# Fitting a nanobody to a Shewanella dehydratase

The surface we were looking at was made of a helix, a short loop and the strands beside it, with hydrophobic side chains lying among charged ones and backbone groups open to hydrogen bonding. It belonged to a putative pterin-4-alpha-carbinolamine dehydratase from Shewanella sp., and the binder covering it was a nanobody.

Here was the target: MTALTQMKCEACQADAPKVTDAELAELIRMVPDWGVQVRDGIMQLERVYKFKNFKLAMAFTNKLADLAEEEFHHPGILTEWGKVTVTWWSHSIKGLHKNDFIMAAKTDQLLD

And here was the starting nanobody, numbered sequentially rather than by an antibody scheme: ELQLVESGGGLVQAGGSLTVSCAASGFTSDIVAMGWSRQAPGKERELVAAIFLESYANYADTVKGRFTISRDNAKNTLYLQMNSLKPEDTAMYYCAASRRYSYRRPLGTYAYWGQGTQVTVSG

Computed backbone of the complex, before any changes:
Amino acid sequence: MTALTQMKCEACQADAPKVTDAELAELIRMVPDWGVQVRDGIMQLERVYKFKNFKLAMAFTNKLADLAEEEFHHPGILTEWGKVTVTWWSHSIKGLHKNDFIMAAKTDQLLD
Amino acid sequence: ELQLVESGGGLVQAGGSLTVSCAASGFTSDIVAMGWSRQAPGKERELVAAIFLESYANYADTVKGRFTISRDNAKNTLYLQMNSLKPEDTAMYYCAASRRYSYRRPLGTYAYWGQGTQVTVSG
């Protein structure tokens, strides 16, 4: 019973602190299928979802887009035949915020 | 280009202690995890310790409680403190680094490797 999927994203102003290393280590346990990487100096969450074909990959992409608009927090999405790569990070702080972990958990729920 | 150079290996008696280190140079800013693997003659390579950033360490059961991994980001240096050494700890020890961390596979595949430093435990 993960608490993350029951949370709502908070406003994240440009001066909000990034998650600390300790917070990151705790939060990543709650979204264990996601990885952490740095791209262009910005730490990001990333997961690759596999699908049988492009139609299913696009259907997942559209569900994710609806979720992002509902929460007003937006991911990187790369949709290819048979897979969708999703990245979460907070543009205003150029790094990871708790919101990104909340959205990663809700993204996983779209598979249900 | 990222380079990893191990040092500090040597001969030590059973029950003794030794610290090996790994200096990272080149493009290090995107490294999120580092680790140590070892390979004894005739055996498969075993990843024995990994650290996420500077604070979240994982160990193989064979070294848990005896080995401590640490990382100093300011010096771009990884350490492995090995205590209560046993002859079966004899191996070539390799430093490894990754630009990606996964909770499910904290000792998973690492893309960058050093040349190794030999640790020999006599006893």

Every structure and binding outcome here was computed, not measured.

At the start, the binder's CDR2 lay against the helix, with Phe52 touching target Leu24 and Val36. In CDR3, Tyr101 paired its backbone with target Val36, while Arg100 and Arg104 formed salt bridges to target Glu46 and Asp33. A script chose the mutations, and each round was compared with the best design so far, the baseline.

## Round 1: D30Y, R100I and R104W

This variant's affinity was estimated to be lower than the baseline's. In CDR1, Tyr30 lost the contact that Asp30 had made with target Val38. Ile100 could form neither arginine's hydrogen bond to target Gln37 nor its salt bridge to Glu46. Trp104 hydrogen-bonded to target Pro32 and Asp33, but gave up the other salt bridge. The losses apparently outweighed the gains.

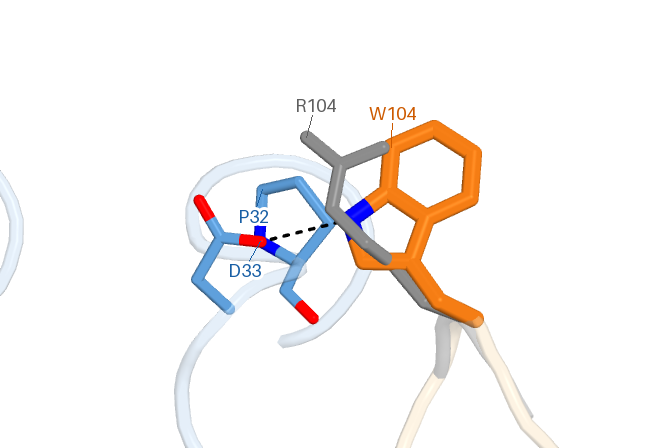
R104W beside target Pro32 and Asp33, with the old side chain gray, the new one orange and target residues blue. Each close-up shows one of several predicted models, with close polar atoms joined by dashes; a bond that most other predictions lack is treated as absent in the text.

## Round 2: D30R and R100K

The prediction for this pair was a probable wash. Arg30 only grazed target Val38, and Lys100 rested on target Gln37 without bridging to Glu46. That suggested the salt bridge was dispensable. The starting design remained the baseline.

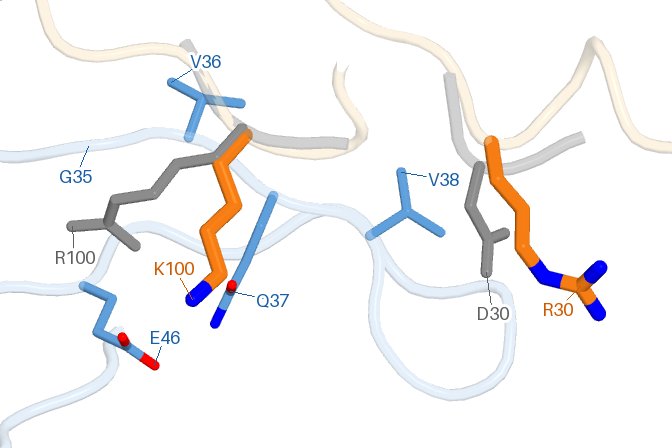
R100K and D30R, with target Gly35 through Val38 and Glu46.

## Round 3: L53Y, R100H and Y103D

There was reason to expect much weaker binding from these mutations. Leu53 had touched target Asp21, Arg100 had held target Gln37 and Glu46, and Tyr103 had covered target Arg29 and Pro32. The variant could not be placed reliably, so no new contacts were available to explain the drop.

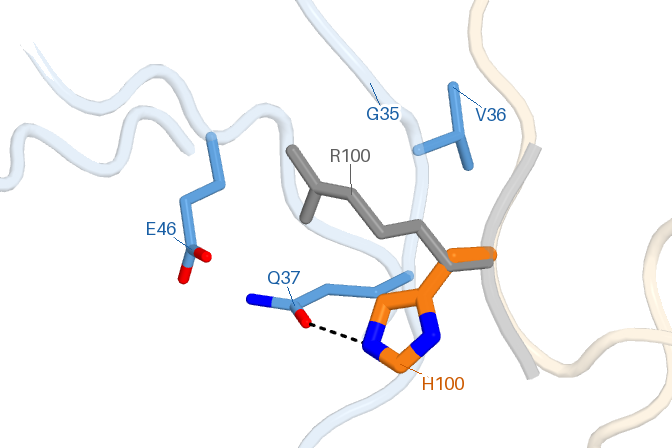
R100H, with target Gly35, Val36, Gln37 and Glu46.

## Round 4: R100N and R104V

Following these mutations, the target was predicted to be bound worse than by the baseline. Asn100 still touched target Gln37 and Val104 still touched target Pro32, but both salt bridges vanished. The shorter side chains probably offered too little in return, though their effects could not be separated.

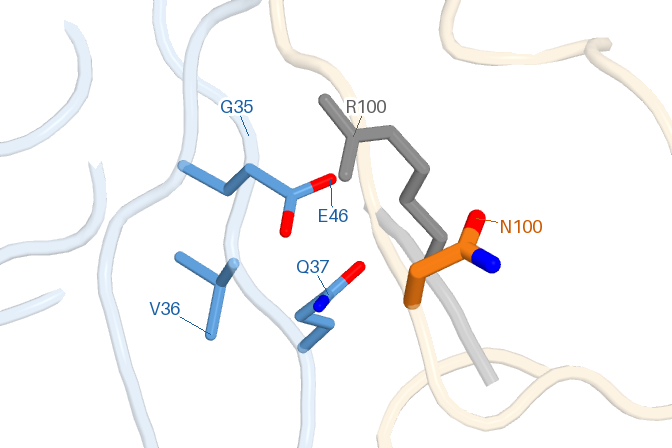
R100N, with target Gly35, Val36, Gln37 and Glu46.

## Round 5: F52W and Y103D

Estimated affinity fell far below the baseline's, and no dependable binding arrangement emerged. Tryptophan may have been too bulky where Phe52 met target Leu24 and Val36, or aspartate too short to replace Tyr103 against target Arg29 and Pro32. Y103D had now featured in two large drops, but never alone.

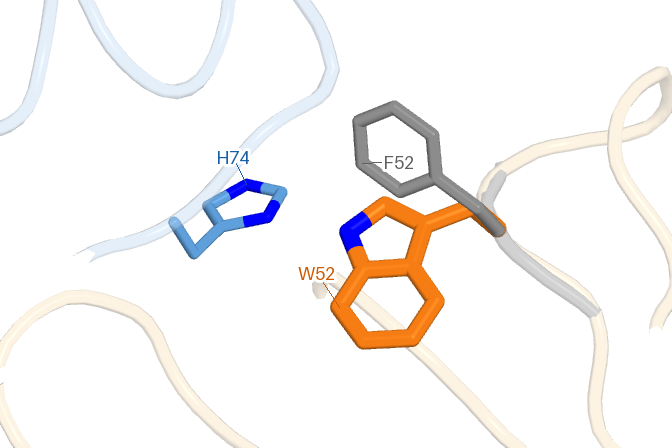
F52W, with the old binder laid onto the new pose and target His74 drawn.

## Round 6: R99W and Y103E

Here the prediction was a probable, slight improvement, and both mutations entered the baseline. Arg99 had only skimmed the target strand, whereas Trp99 settled against its Gln37. Glu103 kept tyrosine's contacts with target Arg29 and Pro32, so that position evidently needed no ring. Glutamate's extra methylene may have given it reach that aspartate lacked. Nearby, binder Arg104 gained a backbone hydrogen bond to target Pro32.

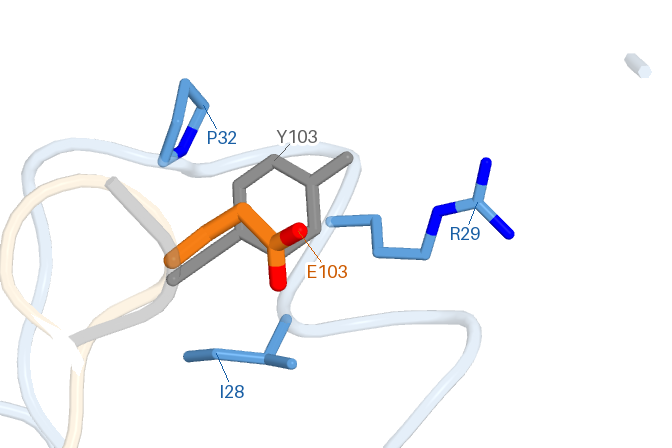
Y103E, with target Ile28, Arg29 and Pro32.

## Round 7: W99N

There was reason to expect that W99N made binding slightly weaker. The small amide hardly reached target Gln37, where the indole had rested, and binder Arg104 lost its backbone bond to target Pro32. Tryptophan seemed modestly useful in this setting, and it stayed.

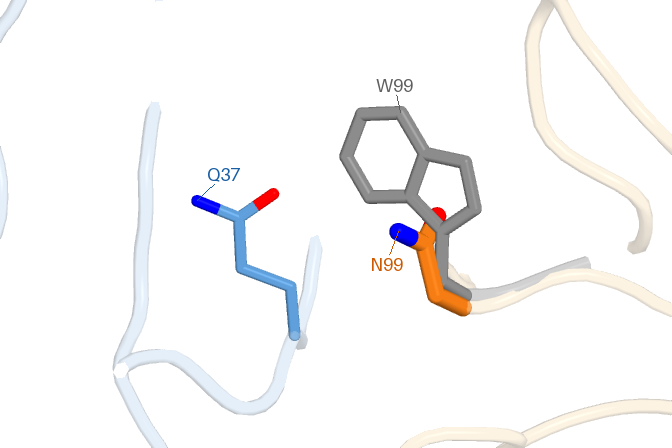
W99N, with target Gln37.

## Round 8: R100E, S102R and T109E

After these mutations, the target was expected to be bound about as well as before. Glu100 lost arginine's bonds to target Gln37 and Glu46. However, Arg102 reached further than serine, lying against target Trp34 and Gly35 and hydrogen-bonding to the Asp33 backbone. Position 109 made no lasting contact either way. A gain may have offset a loss, and the baseline was unchanged.

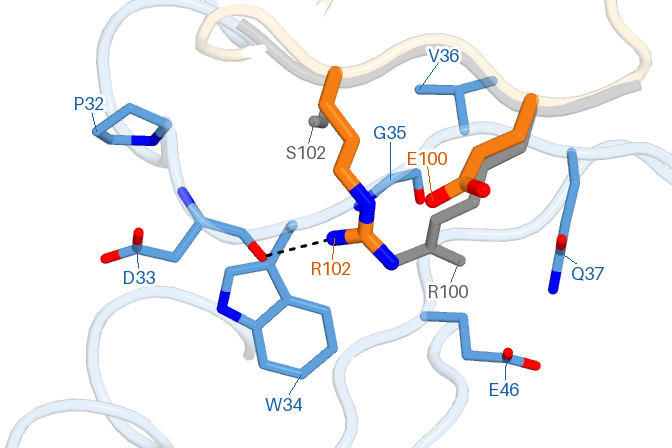
R100E and S102R, with target Pro32 through Gln37 and Glu46.

## Round 9: R100Y and R104N

This variant's affinity was estimated to be close to the baseline's, and it was not kept. Tyr100 lay against target Gly35 and Gln37 and hydrogen-bonded to the Gly35 backbone, while Asn104 hydrogen-bonded to target Asp33. Both salt bridges were gone, as in round 4, but these neutral replacements apparently made up for them.

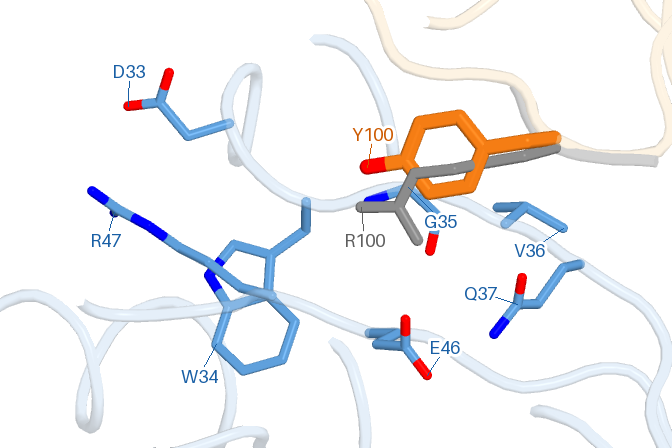
R100Y, with target Asp33 through Gln37, Glu46 and Arg47.

## Round 10: R100W

R100W was computed to be a probable improvement, and it joined the baseline. Arginine's hydrogen bonds and salt bridge gave way to an indole lying across target Gly35, Gln37 and Glu46. Glycine has no side chain, so it can leave a flat stretch of strand exposed. Covering that stretch with a broad ring was plausibly worth more than pairing charges in water.

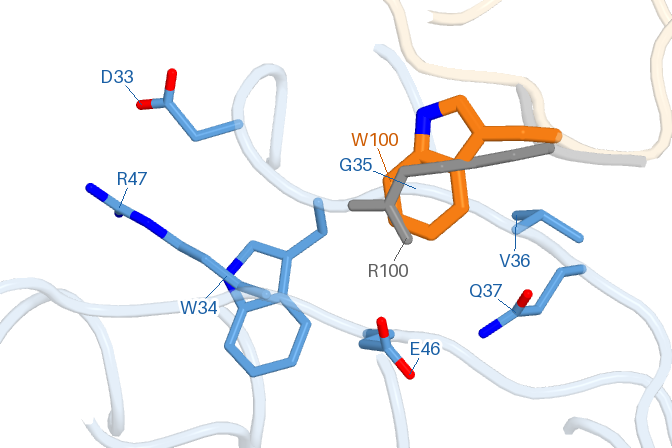
R100W, with target Asp33 through Gln37, Glu46 and Arg47.

## Round 11: W100H

There was reason to expect far weaker binding with W100H. Histidine still touched target Gly35 and Gln37 but no longer reached Glu46, and binder Arg104 lost its backbone bond to target Pro32. A smaller, more polar ring seemed unable to cover the patch, so Trp100 stayed.

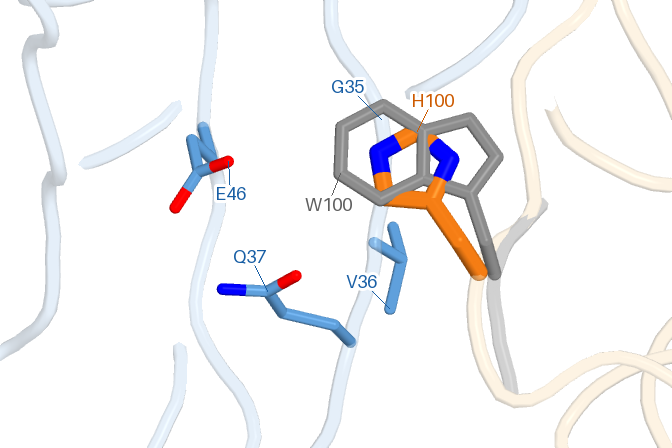
W100H, with target Gly35, Val36, Gln37 and Glu46.

## Round 12: V32I and W99R

Following this pair, the target was predicted to be bound about as well as by the baseline. The binder's Ile32, a carbon larger than valine, reached target Val36 and Val38. Trp99 by now only brushed the strand, and Arg99 made a backbone hydrogen bond to target Val38. Binder Tyr101, however, lost touch with target Ile28, perhaps cancelling those gains. The pair was not kept.

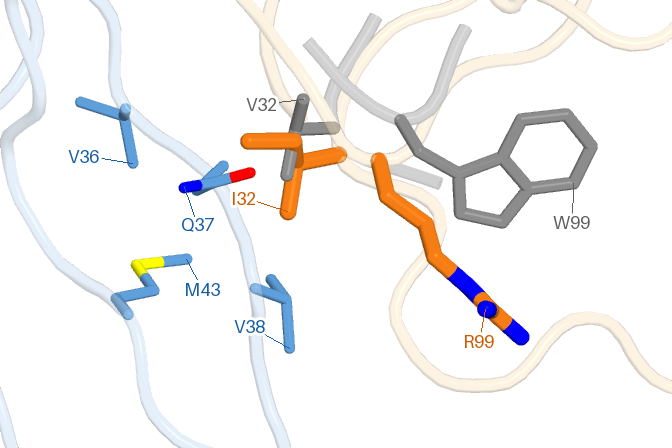
V32I and W99R, with target Val36, Gln37, Val38 and Met43.

## Round 13: V32L, F52N and L53E

This variant's affinity was estimated to be far below the baseline's, and its position on the target was uncertain. Asn52 removed a ring that had sat among target Leu24, Ile28 and Val36, while Glu53 put a negative charge where leucine had touched target Asp21. Either was a plausible cause, and binder Leu32 could not be ruled out.

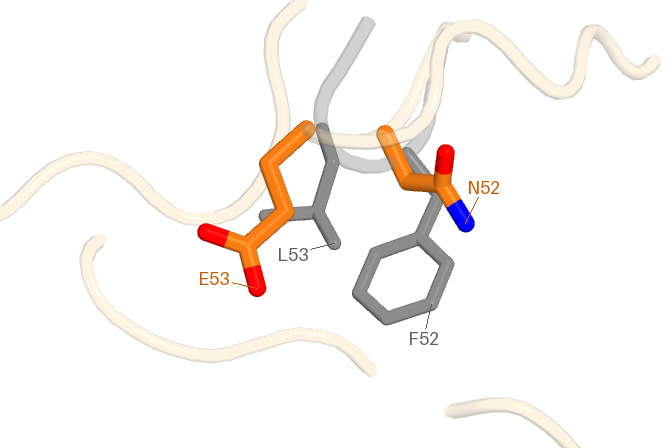
F52N and L53E, with the old binder laid onto the new pose and no target residue close enough to draw.

## Round 14: R104N

For R104N, the prediction was a probable wash. Asparagine kept the backbone bond to target Pro32 and replaced the salt bridge to Asp33 with a hydrogen bond. A neutral donor apparently served this loop about as well as a charged one. The baseline kept Arg104.

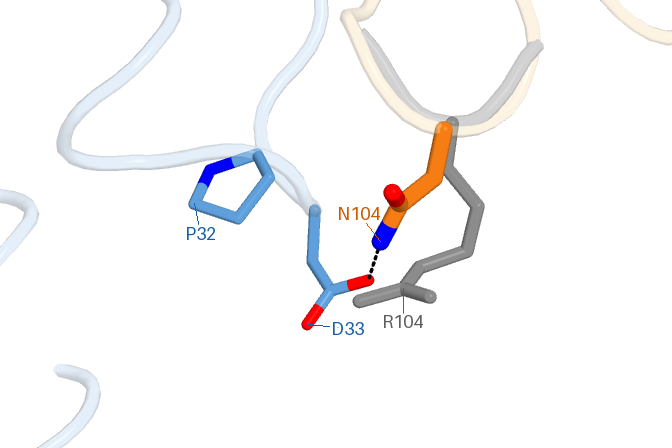
R104N, with target Pro32 and Asp33.

## Round 15: A57T, W99R and R104N

There was reason to expect stronger binding from this trio, and all three were carried forward. Position 57, in CDR2, had no lasting target contact before or after, and Arg99 skimmed the strand much as tryptophan had. Asn104 again bonded to target Pro32 and Asp33, and binder Glu103 gained a backbone bond to that proline. The new bond may have helped, but the contacts did not reveal which mutation mattered, and R104N alone had made little difference.

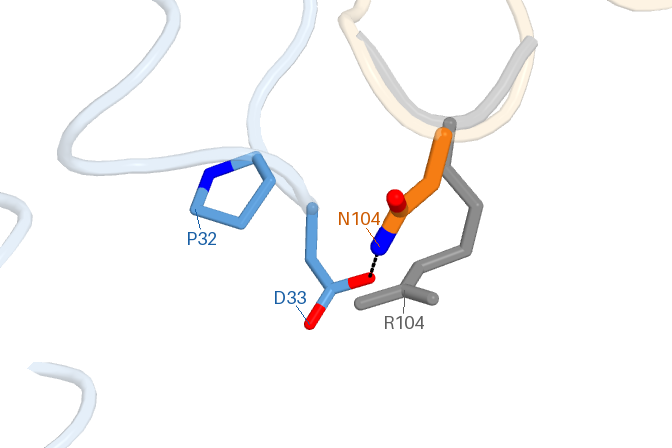
R104N, shown against target Pro32 and Asp33.

## Round 16: W100Y and E103P

Following these mutations, the target was predicted to be bound far worse than by the baseline. Tyr100 kept contact with target Gly35 but lost Gln37 and Glu46. Pro103 touched target Ile28, Arg29 and Pro32, yet the backbone bond to Pro32 disappeared, perhaps because proline has no amide hydrogen to donate. Either mutation could have been responsible, and neither was kept.

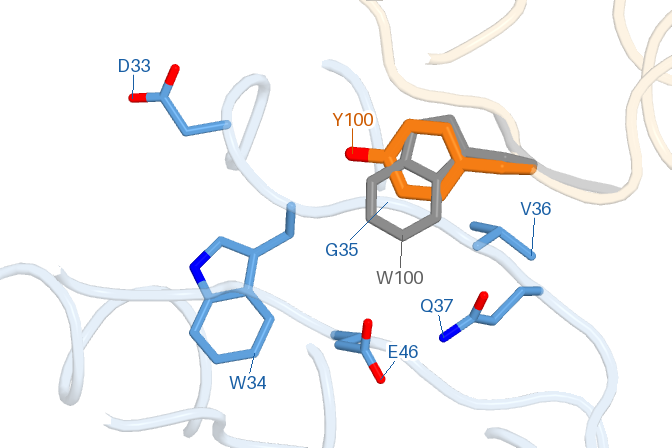
W100Y, with target Asp33 through Gln37 and Glu46.

## The design with A57T, R100W, Y103E and R104N

The best design came from round 15, with position 99 back at its original arginine. Its interface was modelled with confidence, and its predicted binding was far better than at the start.

Its sequence was: ELQLVESGGGLVQAGGSLTVSCAASGFTSDIVAMGWSRQAPGKERELVAAIFLESYTNYADTVKGRFTISRDNAKNTLYLQMNSLKPEDTAMYYCAASRWYSENRPLGTYAYWGQGTQVTVSG

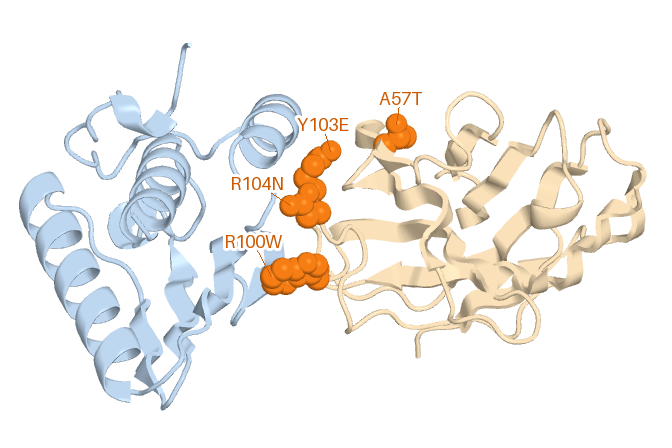
The whole final complex, with the target pale blue, the binder pale orange and side chains that differ from the start as orange spheres.

So what did this target want? Most clearly, the predictions favored tryptophan at binder position 100, spread over target Gly35, Gln37 and Glu46. Beside it, Tyr101, never mutated, paired with the backbone of target Val36 and touched Ile28. At positions 103 and 104, the favored design made backbone bonds to target Pro32, with glutamate at 103 and a hydrogen-bond donor for target Asp33 at 104. In CDR2, it kept the hydrophobic and aromatic side chains of Phe52, Leu53 and Tyr56 against the helix.

The predictions argued directly against histidine at 100. Less certainly, because the mutations came in groups, they disfavored aspartate or proline at 103, replacing Phe52 or Leu53, and removing both salt bridges without a ring at 100. Overall, they favored broad cover of the strand and hydrogen bonds to the loop over pairing charges.